User: The target is a rhodanese domain-containing protein from Pseudomonadota.

Target sequence: MNDTIEISASSAIELVKLDLACLIDIRQPFELEAEGTIANAISLPLFQLKKSLGHALNEEEQELLDADLPDPHDVQHFLQLINGLHYTKERILICVCNSGRRSLPATQLFRELGYQRVFSLRGGYRALT

Starting nanobody sequence: QVQLQESGGGLVQAGGSLRLSCAASERLDSNWLMGWYRQAPGKEREFVATIWYDGQANFADSVKGRFTISRDNAKNTVYLQMNSLKPEDTAVYYCAAINLEQEEGSAYWGQGTQVTVSS

The two are predicted to dock like this:
């Protein structure tokens, strides 16, 4: 069993190039507009996901969620897409935020939901650029 | 610096079997994903199979049901059992080791072993 939760940027890039992994961009939509998108990543904003699962958001998290109003994200649709990639096509899932801080709890959340090969990108989107 | 050495390649008739081995020069712990890729002349290197430290495996669709992969962590060796071989399986087979945590040089490759399947 691999107990590692973080993955390096060079390893993530290689796994994606080898068609072994899928990136899940957990940044809020306003961050994507400000810093750019990741080609071929699945967008699943963390605070929308937490809210859809009934998790409480602290004041800072709520402010970041509110920065994206109106919010058209369909969390259920993107979870179904991720399920197909992970369970049917056996893809490793790599959670990405800007710096790597939010992707750690996001990875833990996915593991609690039953996903097995989920990792957090060390250094986040900025390590990719 | 990890070195990977493949062995077990050769010439085999269609429908036959071969077992490839890949020995690593150092102990590879659970931070390493190991596997096999192949490259036919004039084509891109393509994924064949991977295996985690705990034995969980993943396969390309083209080899599912015909190939199996195993890992002997005590010997730092990965095996690819190839059954029901077809001429389309003819390629140089490369062992790969991918470190999940290294900041530099995340993927290491062997020199390759030739597999030739005759009809």
């Amino acid at each position: 069993m691999n107990d590692t939760i973080e993955i390096s940027a060079s390893s993530a890039i290689e796994l994606v190039k080898l068609d072994l992994a899928c990136l899940i961009d957990i940044r809020q939509p306003f961050e994507l507009e400000a810093e750019g998108t990741i080609a071929n990543a699945i967008s699943l904003p963390l605070f929308q996901l937490k809210k859809s699962l009934g998790h409480a958001l602290n004041e800072e998290e709520q402010e970041l969620l509110d920065a994206d109003l109106p919010d058209p994200h369909d969390v259920q649709h993107f979870l179904q897409l991720i399920n197909g990639l992970h369970y049917t096509k056996e893809r490793i899932l790599i959670c990405v935020c800007n710096s790597g801080r939010r992707s750690l709890p996001a990875t833990q959340l996915f593991r609690e939901l039953g996903y097995q090969r989920v990792f957090s990108l060390r250094g986040g989107y900025r390590a990719l650029t | 610096q990890v070195q990977l050495q493949e062995s077990g390649g050769g010439l085999v008739q269609a429908g036959g079997s071969l077992r490839l081995s890949c020995a690593a020069s150092e102990r590879l712990d659970s931070n390493w994903l190991m596997g096999w890729y192949r490259q036919a002349p004039g084509k891109e290197r393509e994924f064949v199979a991977t295996i985690w430290y705990d034995g969980q495996a993943n396969f390309a669709d083209s080899v599912k049901g015909r190939f199996t992969i195993s890992r002997d962590n005590a010997k730092n060796t990965v095996y690819l059992q190839m059954n029901s071989l077809k001429p389309e399986d003819t390629a140089v087979y490369y062992c790969a080791a991918i470190n999940l945590e290294q900041e530099e040089g995340s993927a290491y490759w062997g020199q390759g072993t030739q597999v030739t399947v005759s009809s």

Expert: The structures here are computed, so every effect on binding is a prediction rather than a measurement.

User: Round 1 swaps Q to S at position 102 and S to G at position 106 in the binder's CDR3, numbering straight along the chain. Q102 has a backbone hydrogen bond to target S8, while S106 rests on target S10 and S11 and bonds to the S10 backbone. Would this variant bind weaker than the start, or stronger?

Expert: Stronger, by prediction, so it becomes the baseline. S102 keeps the backbone bond, while G106 only grazes target S10 and E14. Glycine may let the loop settle more comfortably, but neither swap can be credited alone.

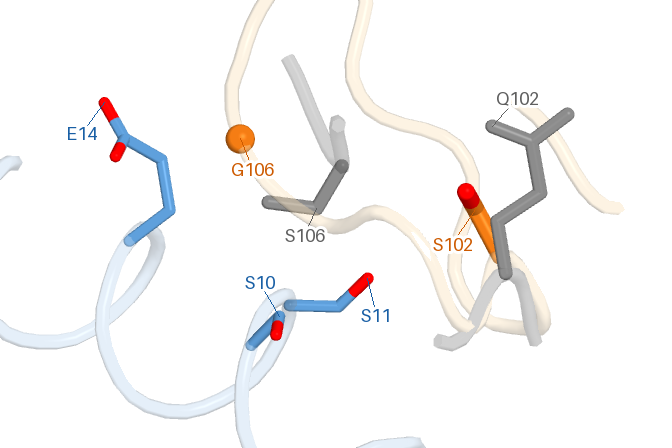
Q to S at 102 and S to G at 106, with old side chains gray, new ones orange, and target S10, S11 and E14 blue. Throughout, dashed lines are the polar contacts of just the one model drawn; some don't hold up in repeat predictions, and the text doesn't count them.

User: Round 2 swaps E to G at position 104 and G to T at position 106. Both old residues brush target S10, and G106 also brushes E14. Is this neutral for binding?

Expert: No, it's predicted to be detrimental, and the baseline stays. The variant has no reliable placement on the target, so contacts cannot explain the loss.

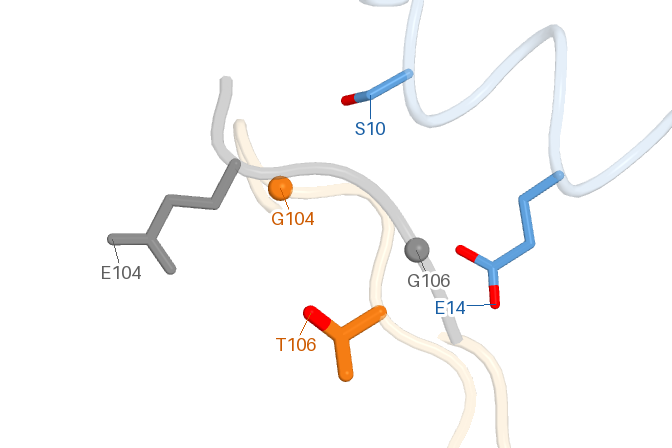
E to G at 104 and G to T at 106, near target S10 and E14.

User: Round 3 swaps D to E at position 54 in CDR2, where the aspartate forms a salt bridge with target R117. Would that be a step backward?

Expert: Yes, predicted binding worsens, so D54 stays. E54 keeps the bridge, touches target M1 and bonds to the backbone of M1 and N2. Holding a longer side chain against a possibly mobile chain end may cost more than it returns.

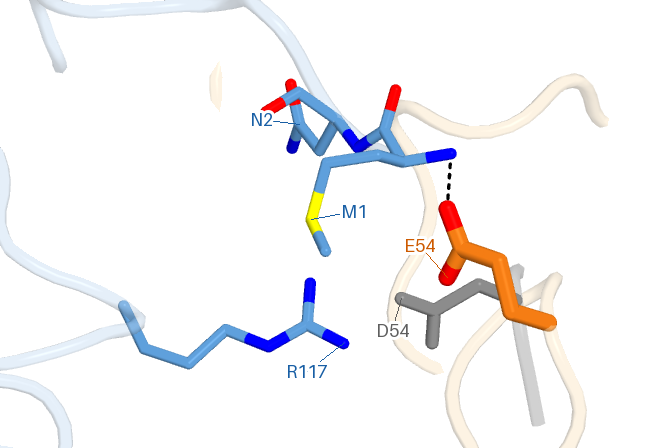
D to E at 54, with target M1, N2 and R117.

User: Round 4 swaps E to T at position 101 in CDR3. The glutamate lies against target T4 and hydrogen-bonds to it. Would binding be weaker than the baseline's, or stronger?

Expert: Stronger, the predictions say, and this is the new baseline. T101 only skims target T4, E6, S8, S11 and R122, but binder L100 gains a backbone bond to target S11. The smaller residue may seat the loop better, even though binder D61 now approaches the like-charged target E90.

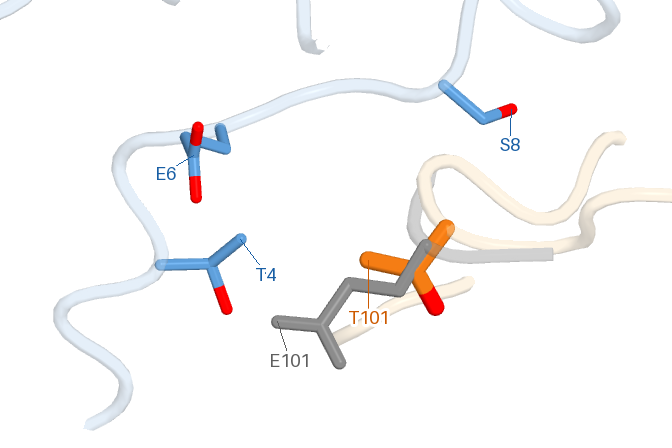
E to T at 101, with target T4, E6 and S8.

User: Round 5 swaps S to H at position 30 in CDR1 and E to R at position 104. S30 touches and hydrogen-bonds to target N2, and E104 grazes target S10. Is this a neutral change?

Expert: Yes, neutral as modelled, and neither swap is kept. Both new residues repeat the old contacts, while binder D61 moves away from target E90. Tolerating a charge reversal suggests that position 104 mostly faces solvent.

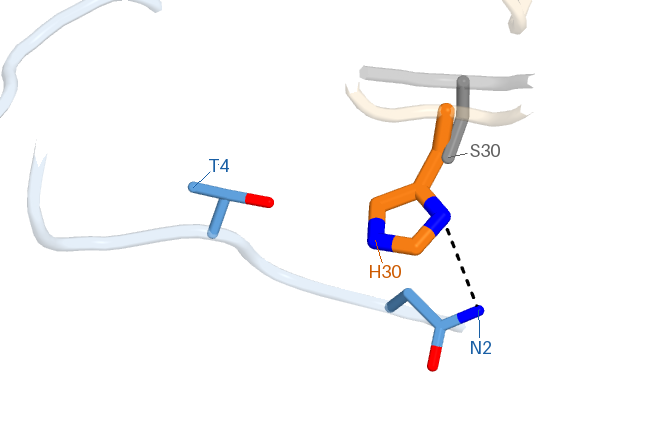
S to H at 30, with target N2 and T4.

User: Round 6 swaps F to Y at position 59 in CDR2, which has only glancing contact with target E90. Would that set the binder back?

Expert: No, the prediction is more like standing still, so F59 remains. Y59 makes no lasting target contact, which probably leaves its added hydroxyl with little to contribute.

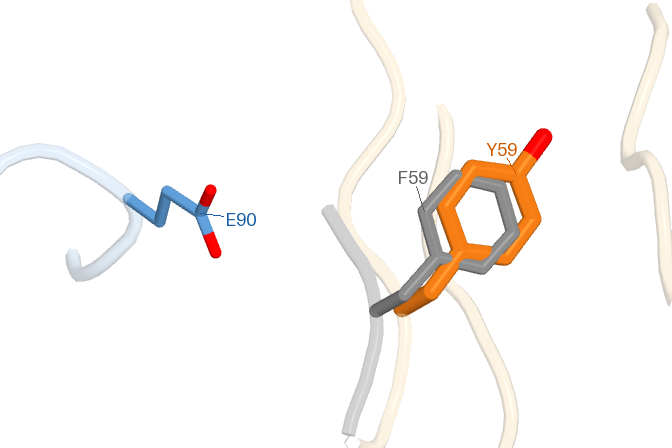
F to Y at 59, near target E90.

User: Round 7 swaps L to F at position 100 in CDR3. The leucine nestles against target I7 and F119, and its backbone bonds to target S8 and S11. Weaker or stronger?

Expert: Weaker, by prediction, so L100 stays. F100 retains the packing and the S8 bond and reaches target L15, but loses the S11 bond. The rigid ring may suit this hydrophobic patch chemically while nudging the backbone out of place.

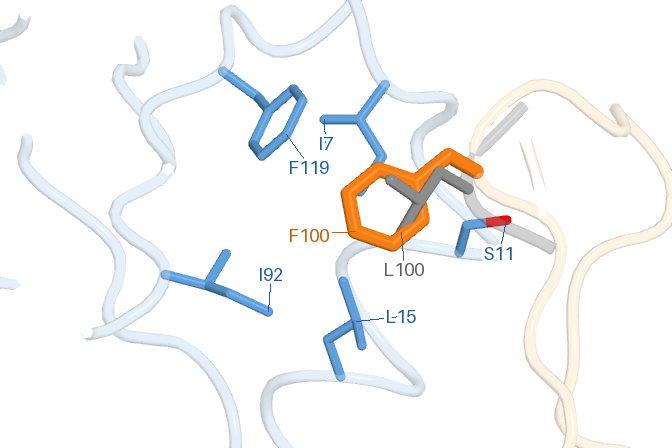
L to F at 100, among target I7, S11, L15, I92 and F119.

User: Round 8 swaps A to Y at position 107 in CDR3, where the alanine sits against target E14. Is that neutral for binding?

Expert: No, it's predicted to be severely detrimental, and A107 stays. No dependable bound arrangement emerges. A plausible reason is that a space fitting a methyl group cannot hold an aromatic ring.

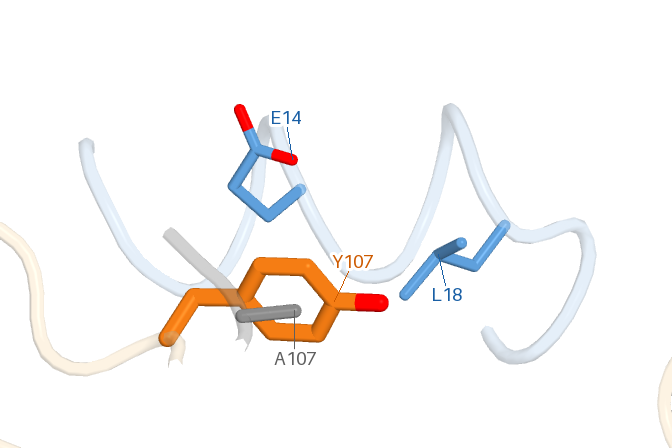
A to Y at 107, with target E14 and L18.

User: Round 9 swaps N to R at position 58 in CDR2, which leans on target E90. Would this be a step backward?

Expert: No, predicted binding holds level, and the baseline is unchanged. R58 still touches E90 and bonds to the backbone of target D19, but comes near the positive target R91. The bond and the repulsion may cancel.

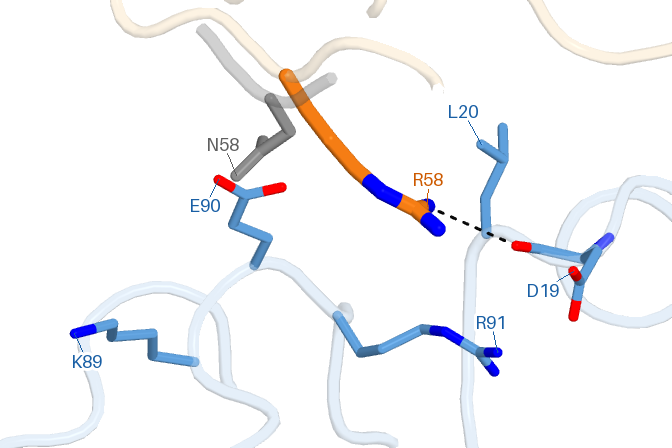
N to R at 58, with target D19, E90 and R91.

User: Round 10 swaps W to Y at position 52 in CDR2 and G to N at position 106. W52 covers target I92, R117 and F119, while G106 skims target S10 and E14. Would the variant bind weaker or stronger?

Expert: Weaker, as computed, so both are dropped. Y52 keeps I92 and R117, adding a hydrogen bond to the latter, but loses F119. N106 has no steady partner. Binder L100 also shifts from target I7 to L15 and loses its backbone bonds to S8 and S11. Either swap might be unseating CDR3.

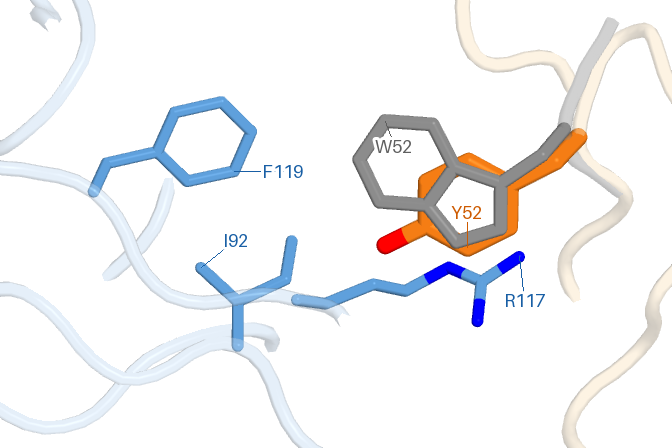
W to Y at 52, with target I92, R117 and F119.

User: Round 11 pairs W to Y at position 52, over that same patch, with G to H at position 105, which lightly touches target S10 and S11. Is the pair neutral?

Expert: No, it's expected to be very detrimental, and the baseline holds. The binder cannot be placed with confidence. Histidine may crowd a CDR3 turn that needs glycine, but its effect cannot be separated from the tyrosine's.

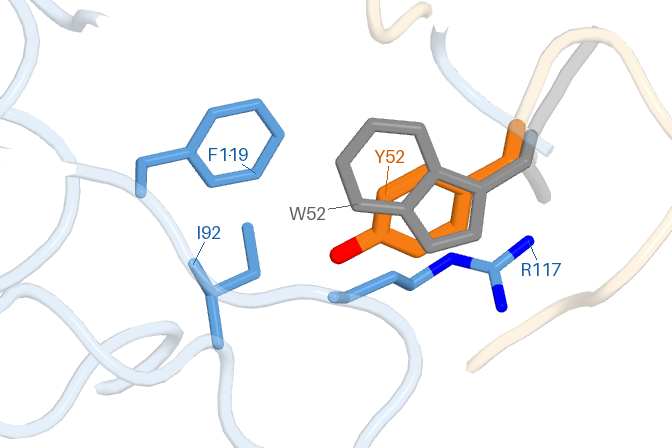
W to Y at 52, beside target I92, R117 and F119.

User: Round 12 swaps I to Y at position 98 in CDR3, where the isoleucine presses against target L15 and L18. Would the binder lose ground?

Expert: Yes, predicted binding worsens sharply, so I98 stays. There is no trustworthy complex to inspect, but these helix leucines probably need a compact, nonpolar partner, and tyrosine is bulkier and more polar.

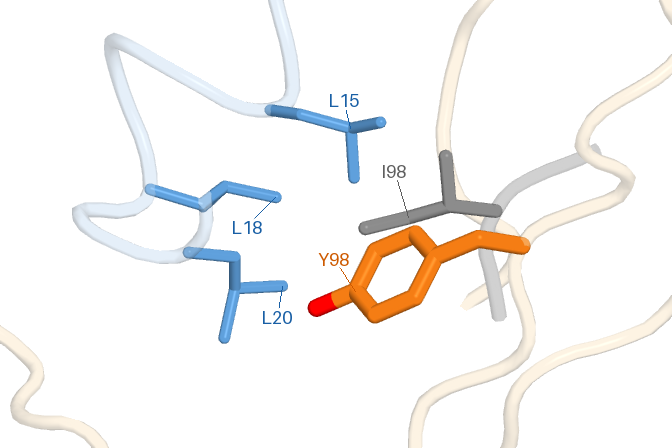
I to Y at 98, with target L15, L18 and L20.

User: Round 13 swaps L to T at position 100 and A to Y at position 107. L100 contacts target I7, S8, S11 and F119, and A107 meets target E14. Weaker than the baseline, or stronger?

Expert: Far weaker, by prediction, with no reliable placement, and neither is kept. Y107 alone causes a large loss in round 8, so this says little about threonine at 100.

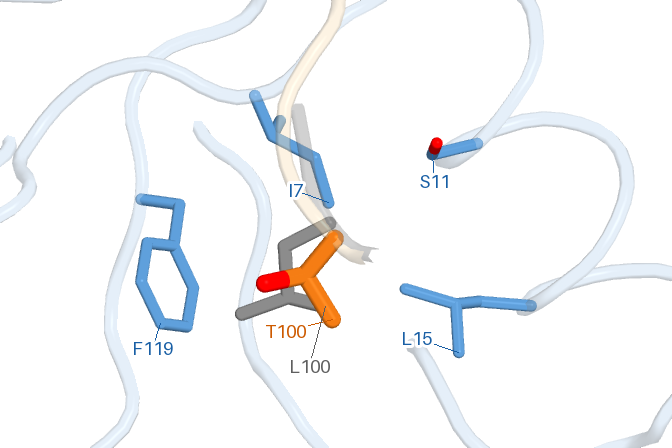
L to T at 100, laid onto the earlier design's pose, with target I7, S11, L15 and F119.

User: Round 14 swaps Q to D at position 56 in CDR2 and S to Q at position 102. Q56 hydrogen-bonds to target R117, and the S102 backbone bonds to target S8. Is this neutral for binding?

Expert: No, it's predicted to be beneficial, and it becomes the baseline. D56 forms a salt bridge with R117 alongside binder D54, while the restored Q102 makes backbone bonds to target S8 and S10. Extra negative charge beside the arginine plausibly helps, though either swap could drive the gain.

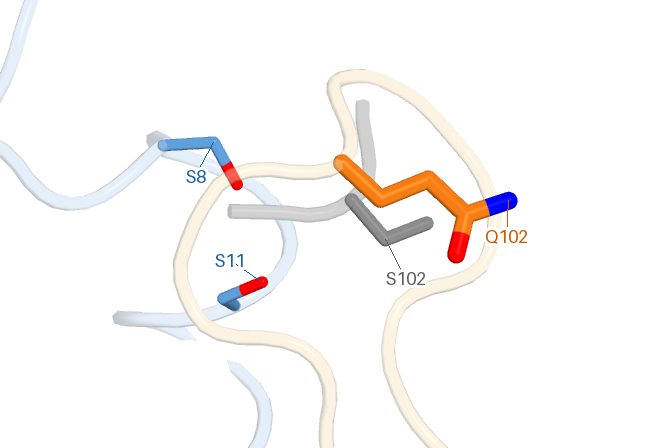
S to Q at 102, with target S8 and S11.

User: Round 15 swaps D to Q at position 54 and N to R at position 58. D54 pairs with target R117, and N58 rests on target E90. Would that be a step backward?

Expert: Yes, modelled binding worsens, and the baseline stands. Q54 gives up the salt bridge and touches target M1. R58 keeps E90 and bonds to the target K89 backbone, again near R91. Since R58 alone is neutral on an earlier baseline, the lost bridge is the likelier cause.

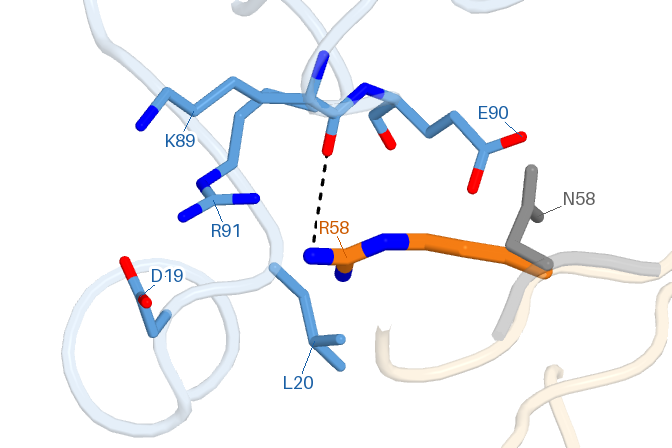
N to R at 58, with target K89, E90 and R91.

User: Round 16 swaps F to L at position 59 and I to D at position 98. F59 grazes target E90, and I98 lies against target L15 and L18. Would binding be weaker or stronger?

Expert: Much weaker, the predictions indicate, so both are discarded. No credible bound structure results. Placing a charge against leucines is the likelier problem, although neither swap appears alone.

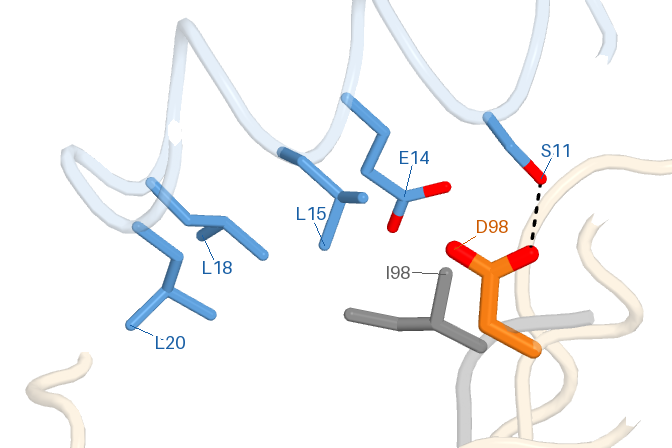
I to D at 98, with target E14, L15, L18 and L20.

User: Round 17 swaps W to P at position 52 and N to Q at position 58. W52 spans target I92, R117 and F119, and N58 touches target E90. Is this change neutral?

Expert: No, it's predicted to be highly detrimental, and the baseline remains. The binding geometry is unresolved. Proline removes a broad aromatic face and may distort CDR2, though Q58 could contribute too.

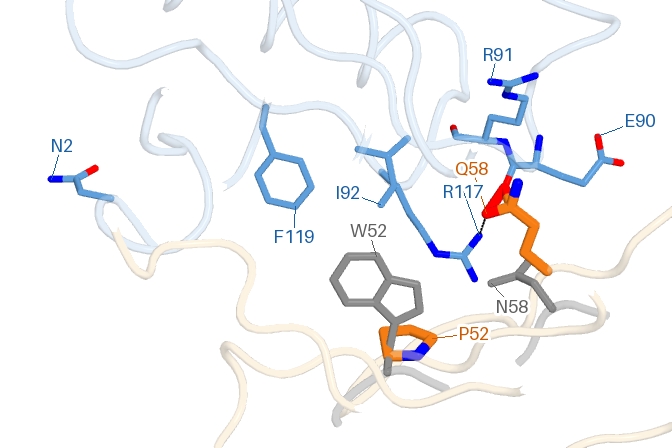
W to P at 52 and N to Q at 58, with target E90, I92, R117 and F119.

User: Round 18 swaps I to R at position 98, the partner of target L15 and L18. Would that set the binder back?

Expert: Yes, predicted binding falls steeply, with no convincing placement, so I98 stays. Aromatic, acidic and basic replacements all appear in much poorer variants, suggesting that this spot needs both modest size and nonpolar character.

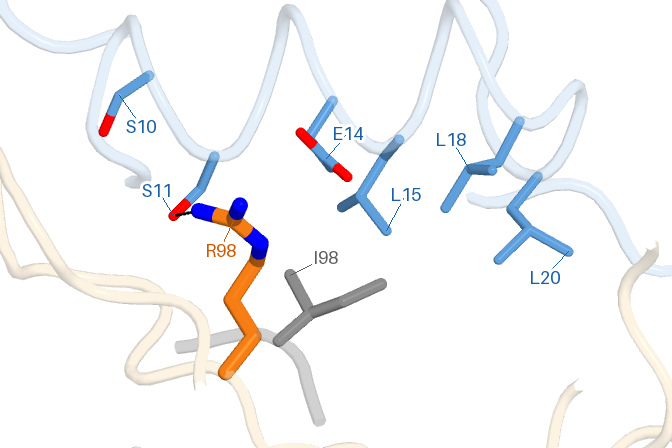
I to R at 98, with target E14, L15, L18 and L20.

User: Which design ranks best overall?

Expert: The round 14 design: QVQLQESGGGLVQAGGSLRLSCAASERLDSNWLMGWYRQAPGKEREFVATIWYDGDANFADSVKGRFTISRDNAKNTVYLQMNSLKPEDTAVYYCAAINLTQEEGGAYWGQGTQVTVSS

It differs from the start by Q to D at position 56, E to T at position 101 and S to G at position 106. Its predicted binding is far better than the start's, though confidence in the modelled interface is moderate.

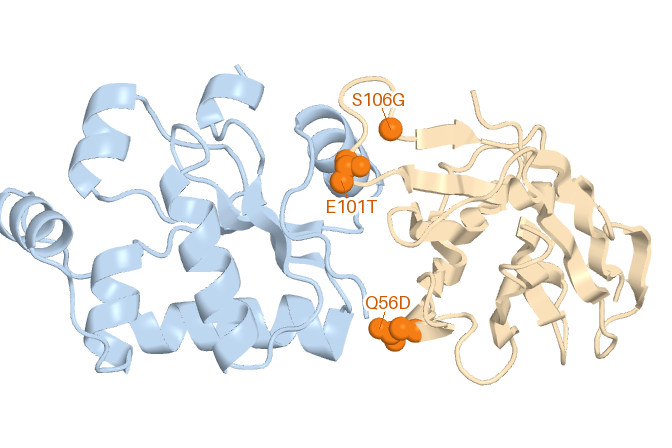
The whole final complex, with the target pale blue, the binder pale orange and side chains that differ from the start as orange spheres.

User: What does this target want from a binder?

Expert: The predictions favor a closely fitted hydrophobic center: isoleucine at 98 against target L15 and L18, leucine at 100 against target I7 and F119, and probably tryptophan at 52 over target I92, R117 and F119. Binder Y37, F47, T50 and W109 add packing around target L18 and L20, though no round varies them.

Around that center, they favor aspartates at 54 and 56 facing target R117, and a CDR3 backbone that bonds to target S8, S10 and S11, with binder E103 pairing with target R122. Small residues suit this loop: threonine at 101, alanine at 107 and, on evidence from paired swaps only, glycines at 105 and 106. Binder positions 30, 58 and 59 appear more tolerant.

They disfavor charge at 98, aromatic bulk at 98, 100 or 107, and a longer or uncharged side chain at 54, even when the replacement reaches more of the target.